# Substitutions in a nanobody against an anti-sigma factor antagonist

The starting design is a nanobody modelled against a largely helical face of an anti-sigma factor antagonist from Planctomycetia.

Target sequence: MAERQRIAVQIIGEMAVVRFADKKIIDSSNIEDMGDEMLSIVTGDHIKHVLLNFDGVEFMSSAALNKLINMDREVKKVGGVLRLCNLRAEILEVFTLTRLNRVFDIRKTESEALKAFGVTV

Starting binder: QVQLQESGGGLVQPGGSLRLSCAASGRISSDPLYSWFRQAPGKEREFVAVAFWSLGLAFYADSVQGRFTVSRDDAKNTVYLQMNSLKPEDTAVYYCAIIDLDESEGFKRYWGQGTQVTVSA

Backbone model:
């Protein structure tokens, strides 16, 4: 099993917290790897509660957004919950304009998102 | 540099249909996000539809779900909004928008000039 290169995963109880290696998620090869690595949390680690922490992420392309939509679908298929946090204002604006803010459960901070998962900080 | 031109608006009776077109010109990314908005007299501009073409997905406002359909001509930079079963409440100026995710400048949002749709007996 190859180590994850695009994301870092921290297991907290029954859930995973994901952090991203890239400030700009735009390279097509890296985006494919990121998508596969995120899905492996569900398919390989059998974890169905996932928090994506976008701290440090400055920009993402349409291809990256598509990977997030696919991840949300796969998590829901196994009865899990996907949440996002720490989206910078410019990225959050894109989500609002495209109604992705209604598709994803977005929390302001990691602490707020962990509370929503029932994890005490 | 991106210019959008809507067409296809007009006067139609309740229950009728219209097809709006949005032709884009200028430099755009390979997978920009296309969306439709509308603004009725005295109201704020509201979301109508968005398409994620590479995923084969579209999202619609609740008020138009099942009646409106977005599509694209694969050979052209043209997006369509098929509006069926039109109601007086659909009367508005309809705007096409593109959200272009360009890494060098962040994201860019482009609006068309709008096309009037009037649904009246």

Numbering runs sequentially along each chain, without an antibody scheme. In the binder's CDR2 loop, Val50, Phe52, Leu55 and Phe59 cover target Asn66, Ile69, Thr98, Leu100 and Val103, while binder Ser54 hydrogen-bonds to that asparagine. In CDR3, Ile99, Leu101 and Phe107 gather around target Ser62, Val94 and Leu97. Binder Glu103 rests on target Ile26 and Phe59, and binder Arg109 forms a salt bridge with target Glu93. CDR1 and the framework also reach the target.

However reasonable they look, all structures and binding effects here are computed, not measured. Each round alters the baseline, the best design so far, and its substitutions are kept only if they improve on it.

1. What does Leu57→Tyr in CDR2 do? It is predicted to be harmful. The leucine only grazes target Ile69 and Arg73, and with tyrosine the binder cannot be placed reliably, leaving no contacts to explain the result.

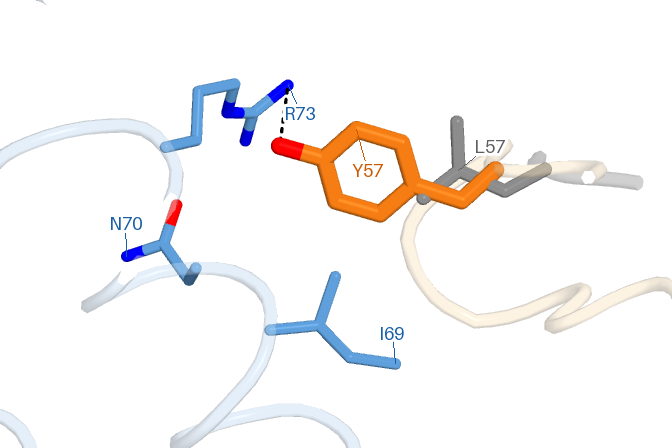
Leu57→Tyr, with the old side chain gray, the new one orange, and target Ile69, Asn70 and Arg73 blue. Here and below, any dashes link polar atoms that lie close in one sampled model; the discussion ignores those that don't recur across predictions.

2. How does Leu55→Phe fare in the same loop? Predicted binding is weaker. Leucine lies against target Asn66 and Ile69, whereas the phenylalanine variant has no trustworthy placement. A rigid ring may be too bulky this close to the helix.

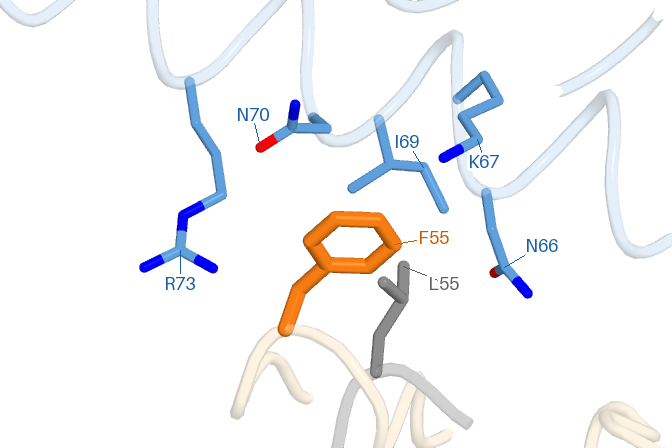
Leu55→Phe beside target Asn66, Ile69, Asn70 and Arg73.

3. What follows from Leu55→Val/Glu105→Tyr, in CDR2 and CDR3? The pair is predicted to stabilize the complex and becomes the baseline. Valine keeps leucine's contacts with target Asn66 and Ile69, and its backbone gains a hydrogen bond to target Arg73. Binder position 105 has no lasting contact before or after. Perhaps the shorter valine lets CDR2 settle closer, though neither substitution is tested alone.

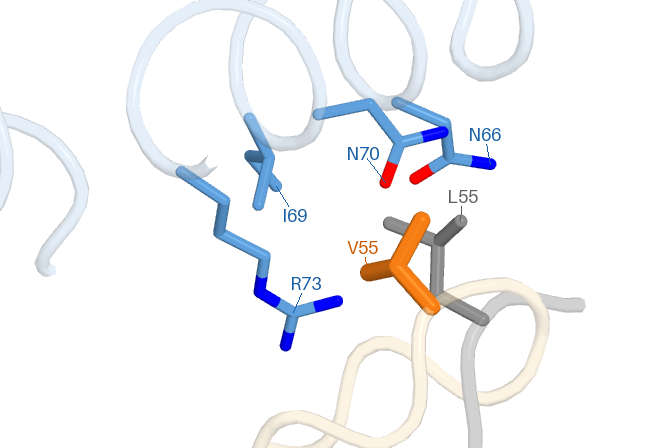
Leu55→Val with target Asn66, Ile69, Asn70 and Arg73.

4. What does Leu57→Tyr do on this baseline? It is predicted to be helpful, and is kept. Leucine touches target Ile69, while the larger ring extends to target Val103 too, although binder Leu33 leaves target Thr98. The reversal from round 1 shows that context matters: nearby binder Val55 may give the tyrosine room.

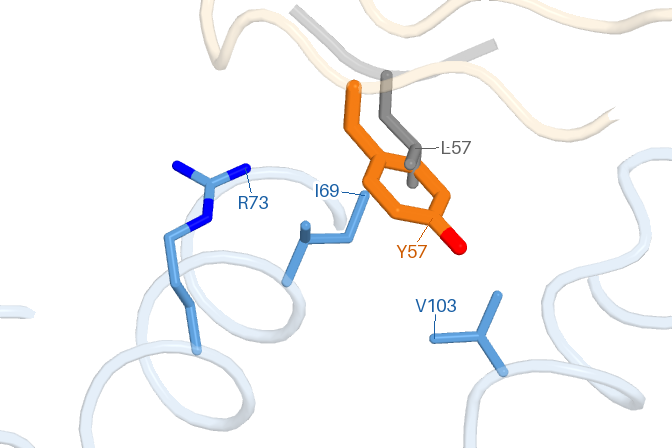
Leu57→Tyr among target Ile69, Arg73 and Val103.

5. How does the design respond to Gly56→Ser/Leu101→Ile, in CDR2 and CDR3? Its predicted binding is weaker. Binder position 56 skims target Arg73 either way. Binder Leu101 spans target Phe59, Ser62 and Val94, but isoleucine holds only the phenylalanine, and binder Glu103 loses target Ile26. Branching nearer the backbone may fit poorly here, though the serine could also contribute.

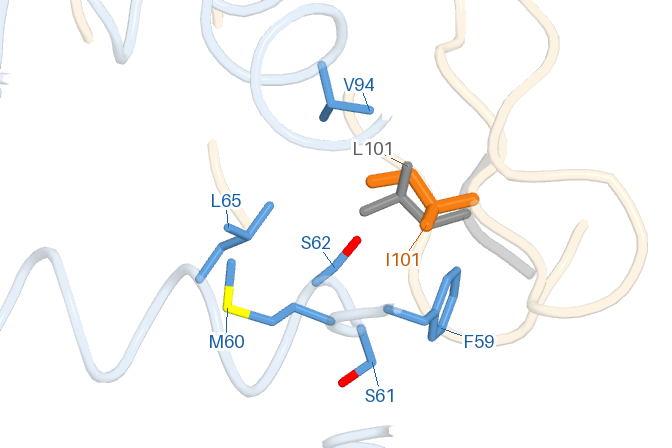
Leu101→Ile near target Phe59, Ser62 and Val94.

6. What comes of Trp53→Phe/Phe107→Trp, in CDR2 and CDR3? Predicted binding is stronger, and both join the baseline. Binder position 53 makes no steady contact with either ring. At 107, tryptophan preserves the packing against target Glu93, Val94 and Leu97 and adds a hydrogen bond to the glutamate. Its ring NH, which phenylalanine lacks, is a plausible cause, but binder Val50 and Phe52 also gain packing, so the credit may be shared.

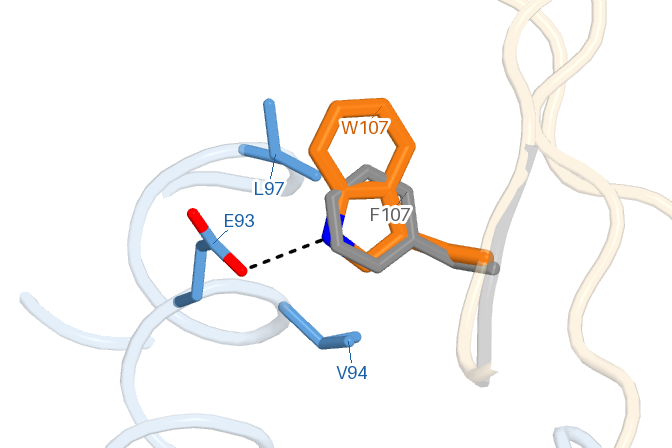
Phe107→Trp against target Glu93, Val94 and Leu97.

7. What is the effect of Arg109→Tyr in CDR3? It is predicted to destabilize the complex greatly. By now the arginine merely brushes target Leu97, and tyrosine sits more fully against it. Elsewhere, binder Trp107 gains contacts, but binder Tyr57 loses a hydrogen bond to the backbone of target Thr98, and binder Val50 and Leu101 lose some packing. The local gain may come at the price of shifting the whole interface.

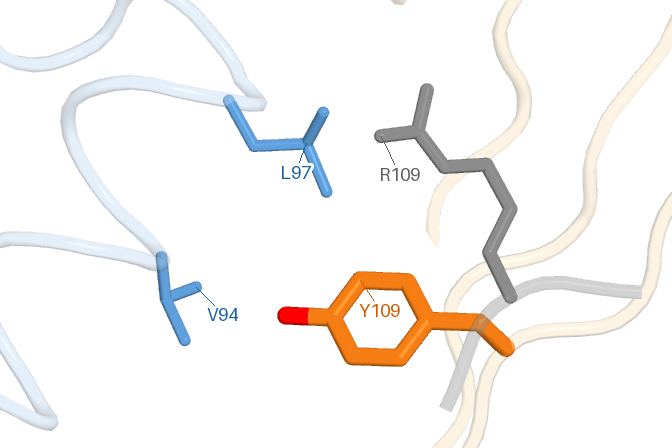
Arg109→Tyr beside target Val94 and Leu97.

8. How about Ser54→Gln/Leu101→Met/Arg109→Tyr, across CDR2 and CDR3? Predicted binding is much weaker. The longer glutamine loses serine's hydrogen bond to target Asn66, methionine trades target Ser62 and Val94 for Phe59 and Ser61, and tyrosine again leans on target Leu97. Since that tyrosine is predicted to be very harmful alone, the cost of its companions is unclear.

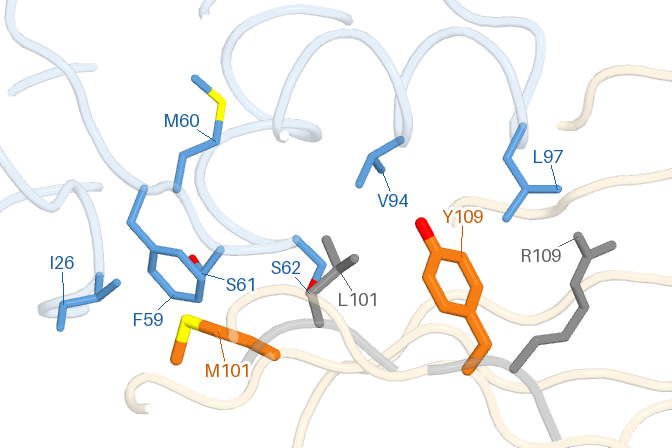
Leu101→Met/Arg109→Tyr with target Phe59, Ser61, Ser62, Val94 and Leu97.

9. What happens with Asp102→Tyr/Gly106→Arg/Trp107→Phe, all in CDR3? The set is predicted to be very harmful. Binder positions 102 and 106 remain at the fringe of the interface. Phenylalanine keeps target Val94 and Leu97 but gives up both packing and hydrogen bonding with target Glu93. This agrees with round 6, although replacing a flexible glycine might also strain the loop.

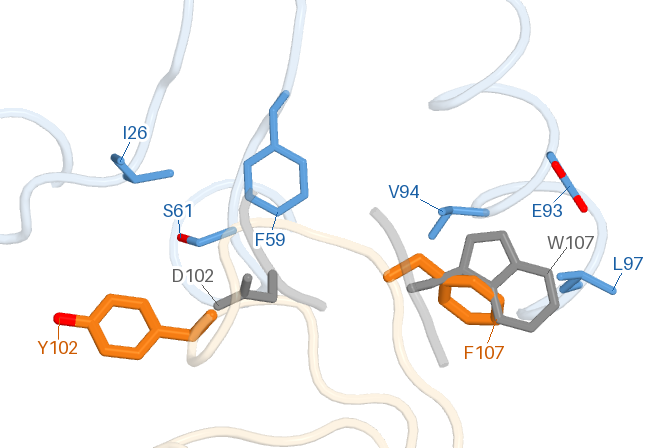
Asp102→Tyr/Trp107→Phe with target Ile26, Phe59, Glu93, Val94 and Leu97.

10. Where does Gly56→Gln/Glu103→Thr/Arg109→Lys, in CDR2 and CDR3, lead? Predicted binding is far weaker. The backbone hydrogen bond that binder Gly56 now makes to target Arg73 disappears, and binder position 103 moves from target Ile26 and Phe59 to Ser61. Lysine, like arginine, hardly meets target Leu97. Binder Trp107 also loses its bond to target Glu93, so disruption in both loops may be responsible.

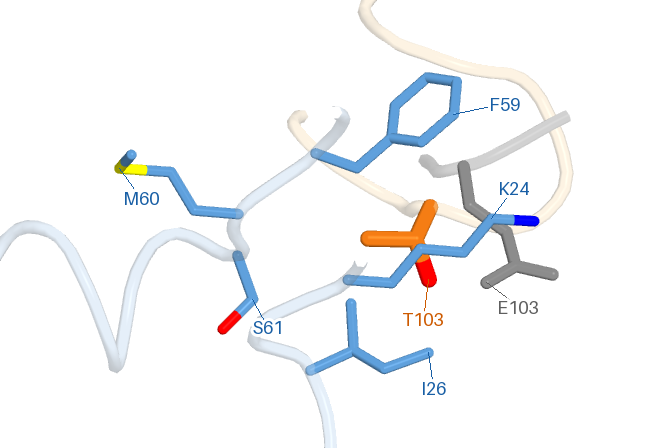
Glu103→Thr near target Ile26, Phe59 and Ser61.

11. What does Ser54→Asn/Asp102→Glu/Arg109→Gly do to these loops? It is predicted to destabilize the complex severely. Asparagine fails to keep the hydrogen bond to target Asn66, as glutamine did, suggesting that serine's small hydroxyl suits the spacing. Binder position 102 still just grazes target Phe59, while glycine gives up arginine's faint contact with target Leu97. Binder Val50 also comes away from target Thr98 and Arg99.

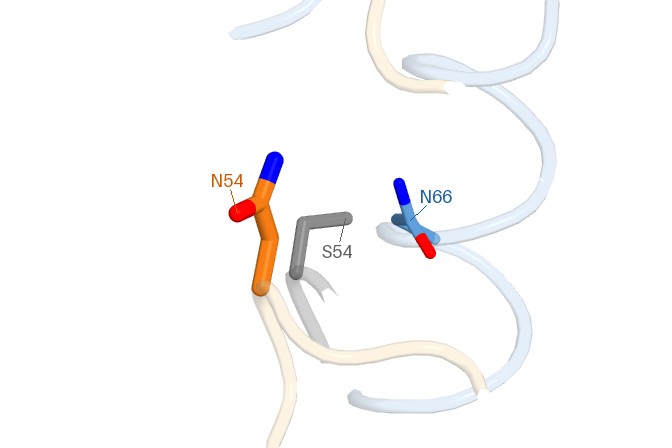
Ser54→Asn next to target Asn66.

12. How does Ser29→Leu/Gly106→Lys/Trp107→Tyr, in CDR1 and CDR3, turn out? It is predicted to be strongly harmful. Binder position 29 still has no stable contact, and 106 stays marginal. Tyrosine leaves target Glu93 and Leu97, lying instead among target Phe59, Glu90, Ile91 and Val94 and hydrogen-bonding to the backbone of target Met60. These new contacts apparently fail to make up for what the set loses.

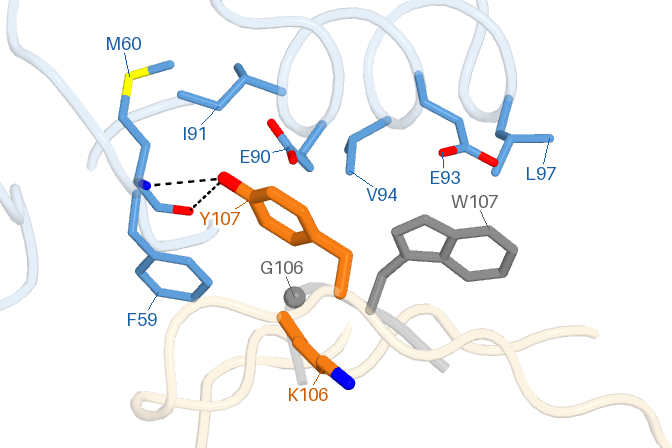
Gly106→Lys/Trp107→Tyr with target Phe59, Met60, Glu90, Ile91, Glu93 and Val94.

13. What about Tyr57→Arg/Glu103→Asp, in CDR2 and CDR3? Predicted binding is much weaker. The tyrosine covers target Ile69, Leu100 and Val103 and hydrogen-bonds to the backbone of target Thr98 and Arg99. Of these, arginine retains only the isoleucine, and it lies against target Arg73, where the like charges probably repel. The shorter aspartate, meanwhile, loses target Ile26 and scarcely reaches target Phe59.

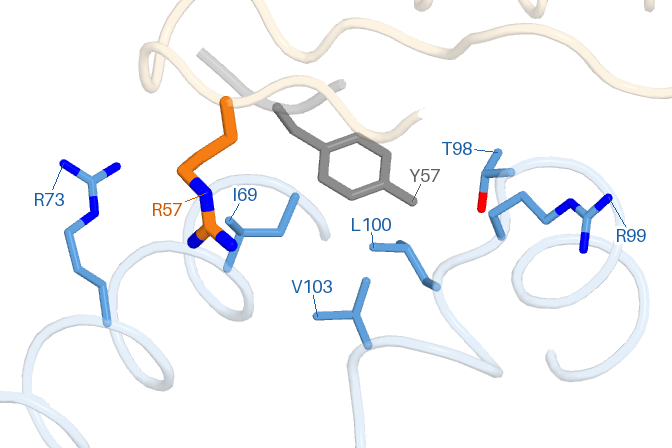
Tyr57→Arg among target Ile69, Arg73, Thr98, Arg99, Leu100 and Val103.

14. What results from Leu101→Glu/Asp102→His in CDR3? The pair is predicted to destabilize the complex. Glutamate exchanges leucine's packing on target Ser62 and Val94 for contact with target Ser61 and a hydrogen bond to the Ser62 backbone. Histidine loses aspartate's light touch on target Phe59, and binder Phe52 and Tyr57 shed contacts too. A charged group may be a poor substitute for hydrophobic cover over the valine.

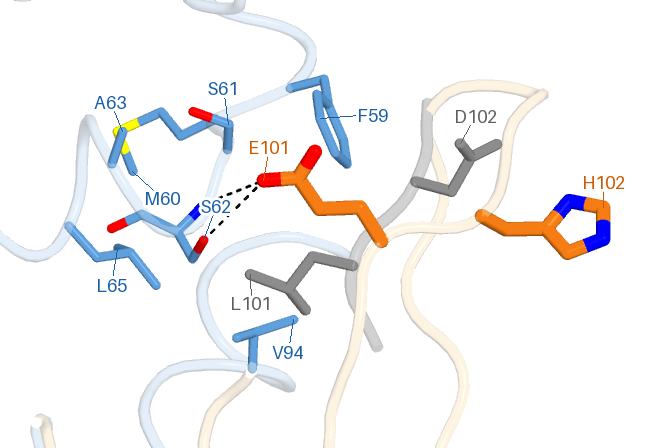
Leu101→Glu/Asp102→His near target Phe59, Ser61, Ser62 and Val94.

15. How does Phe59→Arg/Trp107→Tyr, in the binder's CDR2 and CDR3, compare? It is predicted to be very harmful. Binder Phe59 rests on target Arg99 and Arg102, but its replacement only brushes target Val103, plausibly repelled by those positive charges. Tyrosine keeps the hydrogen bond to target Glu93 and the packing on target Val94 and Leu97, though it no longer packs against the glutamate.

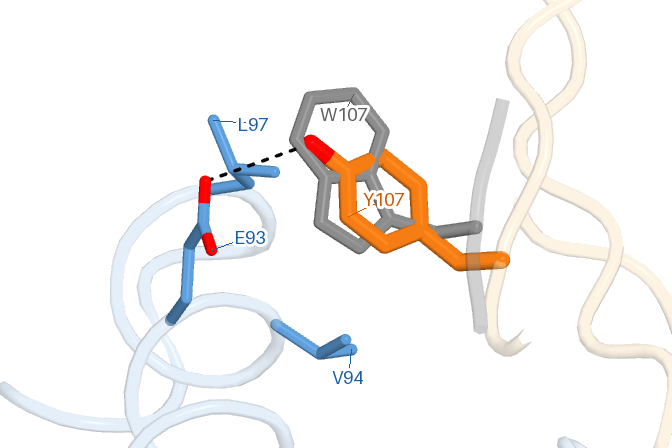
Trp107→Tyr against target Glu93, Val94 and Leu97.

16. What does Val55→Leu/Leu101→Val, in CDR2 and CDR3, bring? Predicted binding is far weaker. In the baseline, binder Val55 meets target Asn66, Ile69 and Arg73, and binder Leu101 meets target Ser62 and Val94. The variant yields no dependable arrangement, so its contacts cannot be compared. It does pair binder Leu55 with Tyr57, as round 1 did, hinting that the two fit badly together.

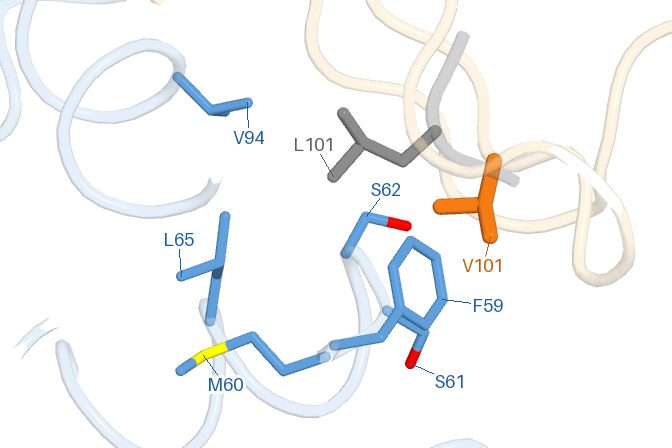
Leu101→Val near target Phe59, Ser62, Leu65 and Val94.

17. What happens with Ala58→Thr/Ile99→Leu/Glu103→Ser, across CDR2 and CDR3? The set is predicted to stabilize the complex and becomes the baseline. Binder position 58 has no persistent contact either way. Where isoleucine only skims target Leu97 and Thr98, leucine settles against the former. Serine keeps target Phe59 while releasing target Ile26, and binder Leu101 regains that phenylalanine. Snugger CDR3 packing may explain the gain, but no single substitution is isolated.

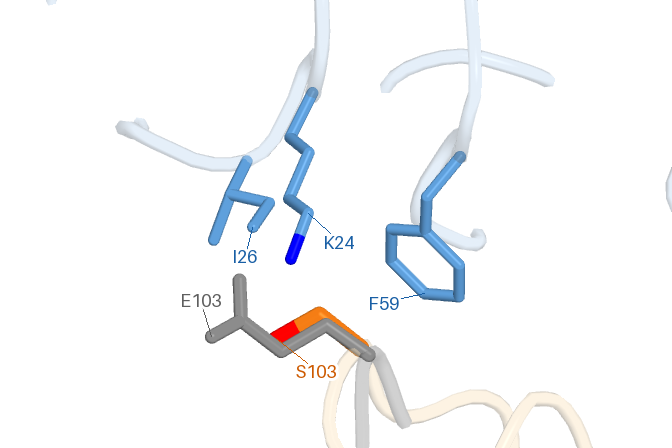
Glu103→Ser beside target Lys24, Ile26 and Phe59.

18. How does Tyr57→Phe/Leu101→Met/Trp107→Phe fare in the same loops? It is predicted to be highly harmful. Binder Phe57 preserves tyrosine's packing but has no hydroxyl to bond with the target backbone. Methionine leaves target Phe59 and Val94 for Ser61 and Leu65, keeping Ser62. At binder position 107, the ring moves from target Glu93 and Leu97 to target Phe59, Ile91 and Val94. The missing hydrogen bonds and the displaced packing probably both matter.

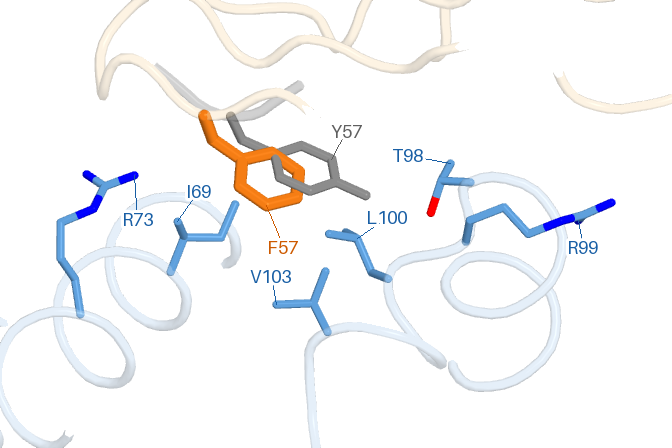
Tyr57→Phe among target Ile69, Thr98, Arg99, Leu100 and Val103.

The best design overall comes from round 17, with predicted binding much stronger than at the start and a confidently modelled interface. It carries Trp53→Phe/Leu55→Val/Leu57→Tyr/Ala58→Thr/Ile99→Leu/Glu103→Ser/Glu105→Tyr/Phe107→Trp.

Final binder: QVQLQESGGGLVQPGGSLRLSCAASGRISSDPLYSWFRQAPGKEREFVAVAFFSVGYTFYADSVQGRFTVSRDDAKNTVYLQMNSLKPEDTAVYYCAILDLDSSYGWKRYWGQGTQVTVSA

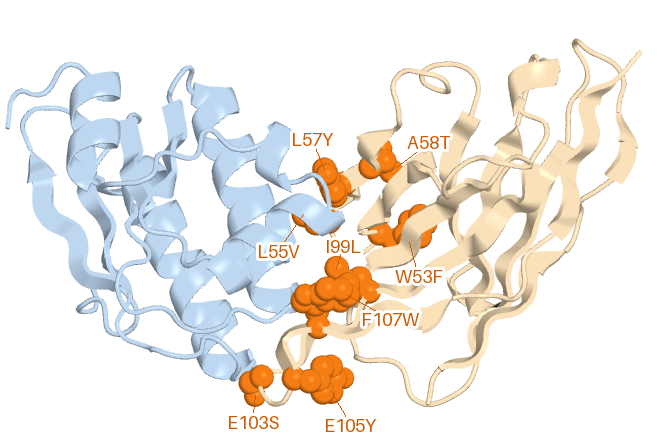
The whole final complex, with the target pale blue, the binder pale orange and side chains that differ from the start as orange spheres.

For this target, the predictions favor hydrophobic packing held in place by hydrogen bonds. In CDR2, that means tyrosine at 57, covering target Ile69, Leu100 and Val103 while bonding to the backbone, together with a compact valine at 55. Binder Ser54 and Gly56 supply bonds to target Asn66 and Arg73, and binder Val50, Phe52 and Phe59 extend the packing.

In CDR3, they favor tryptophan at 107 against target Glu93 and Leu97, leucine at 99 beside it, and leucine at 101 across target Phe59, Ser62 and Val94. Binder position 103 need not be acidic. Arginine appears worth keeping at 109, although its sparse contacts in later designs do not show why.

The predictions argue against phenylalanine at binder position 55 and tyrosine at 109, each tested alone. Combined substitutions suggest, less firmly, avoiding larger residues at binder positions 54 and 56, arginine at 57 or 59 near the target's own arginines, replacements for leucine at 101, and smaller rings at 107.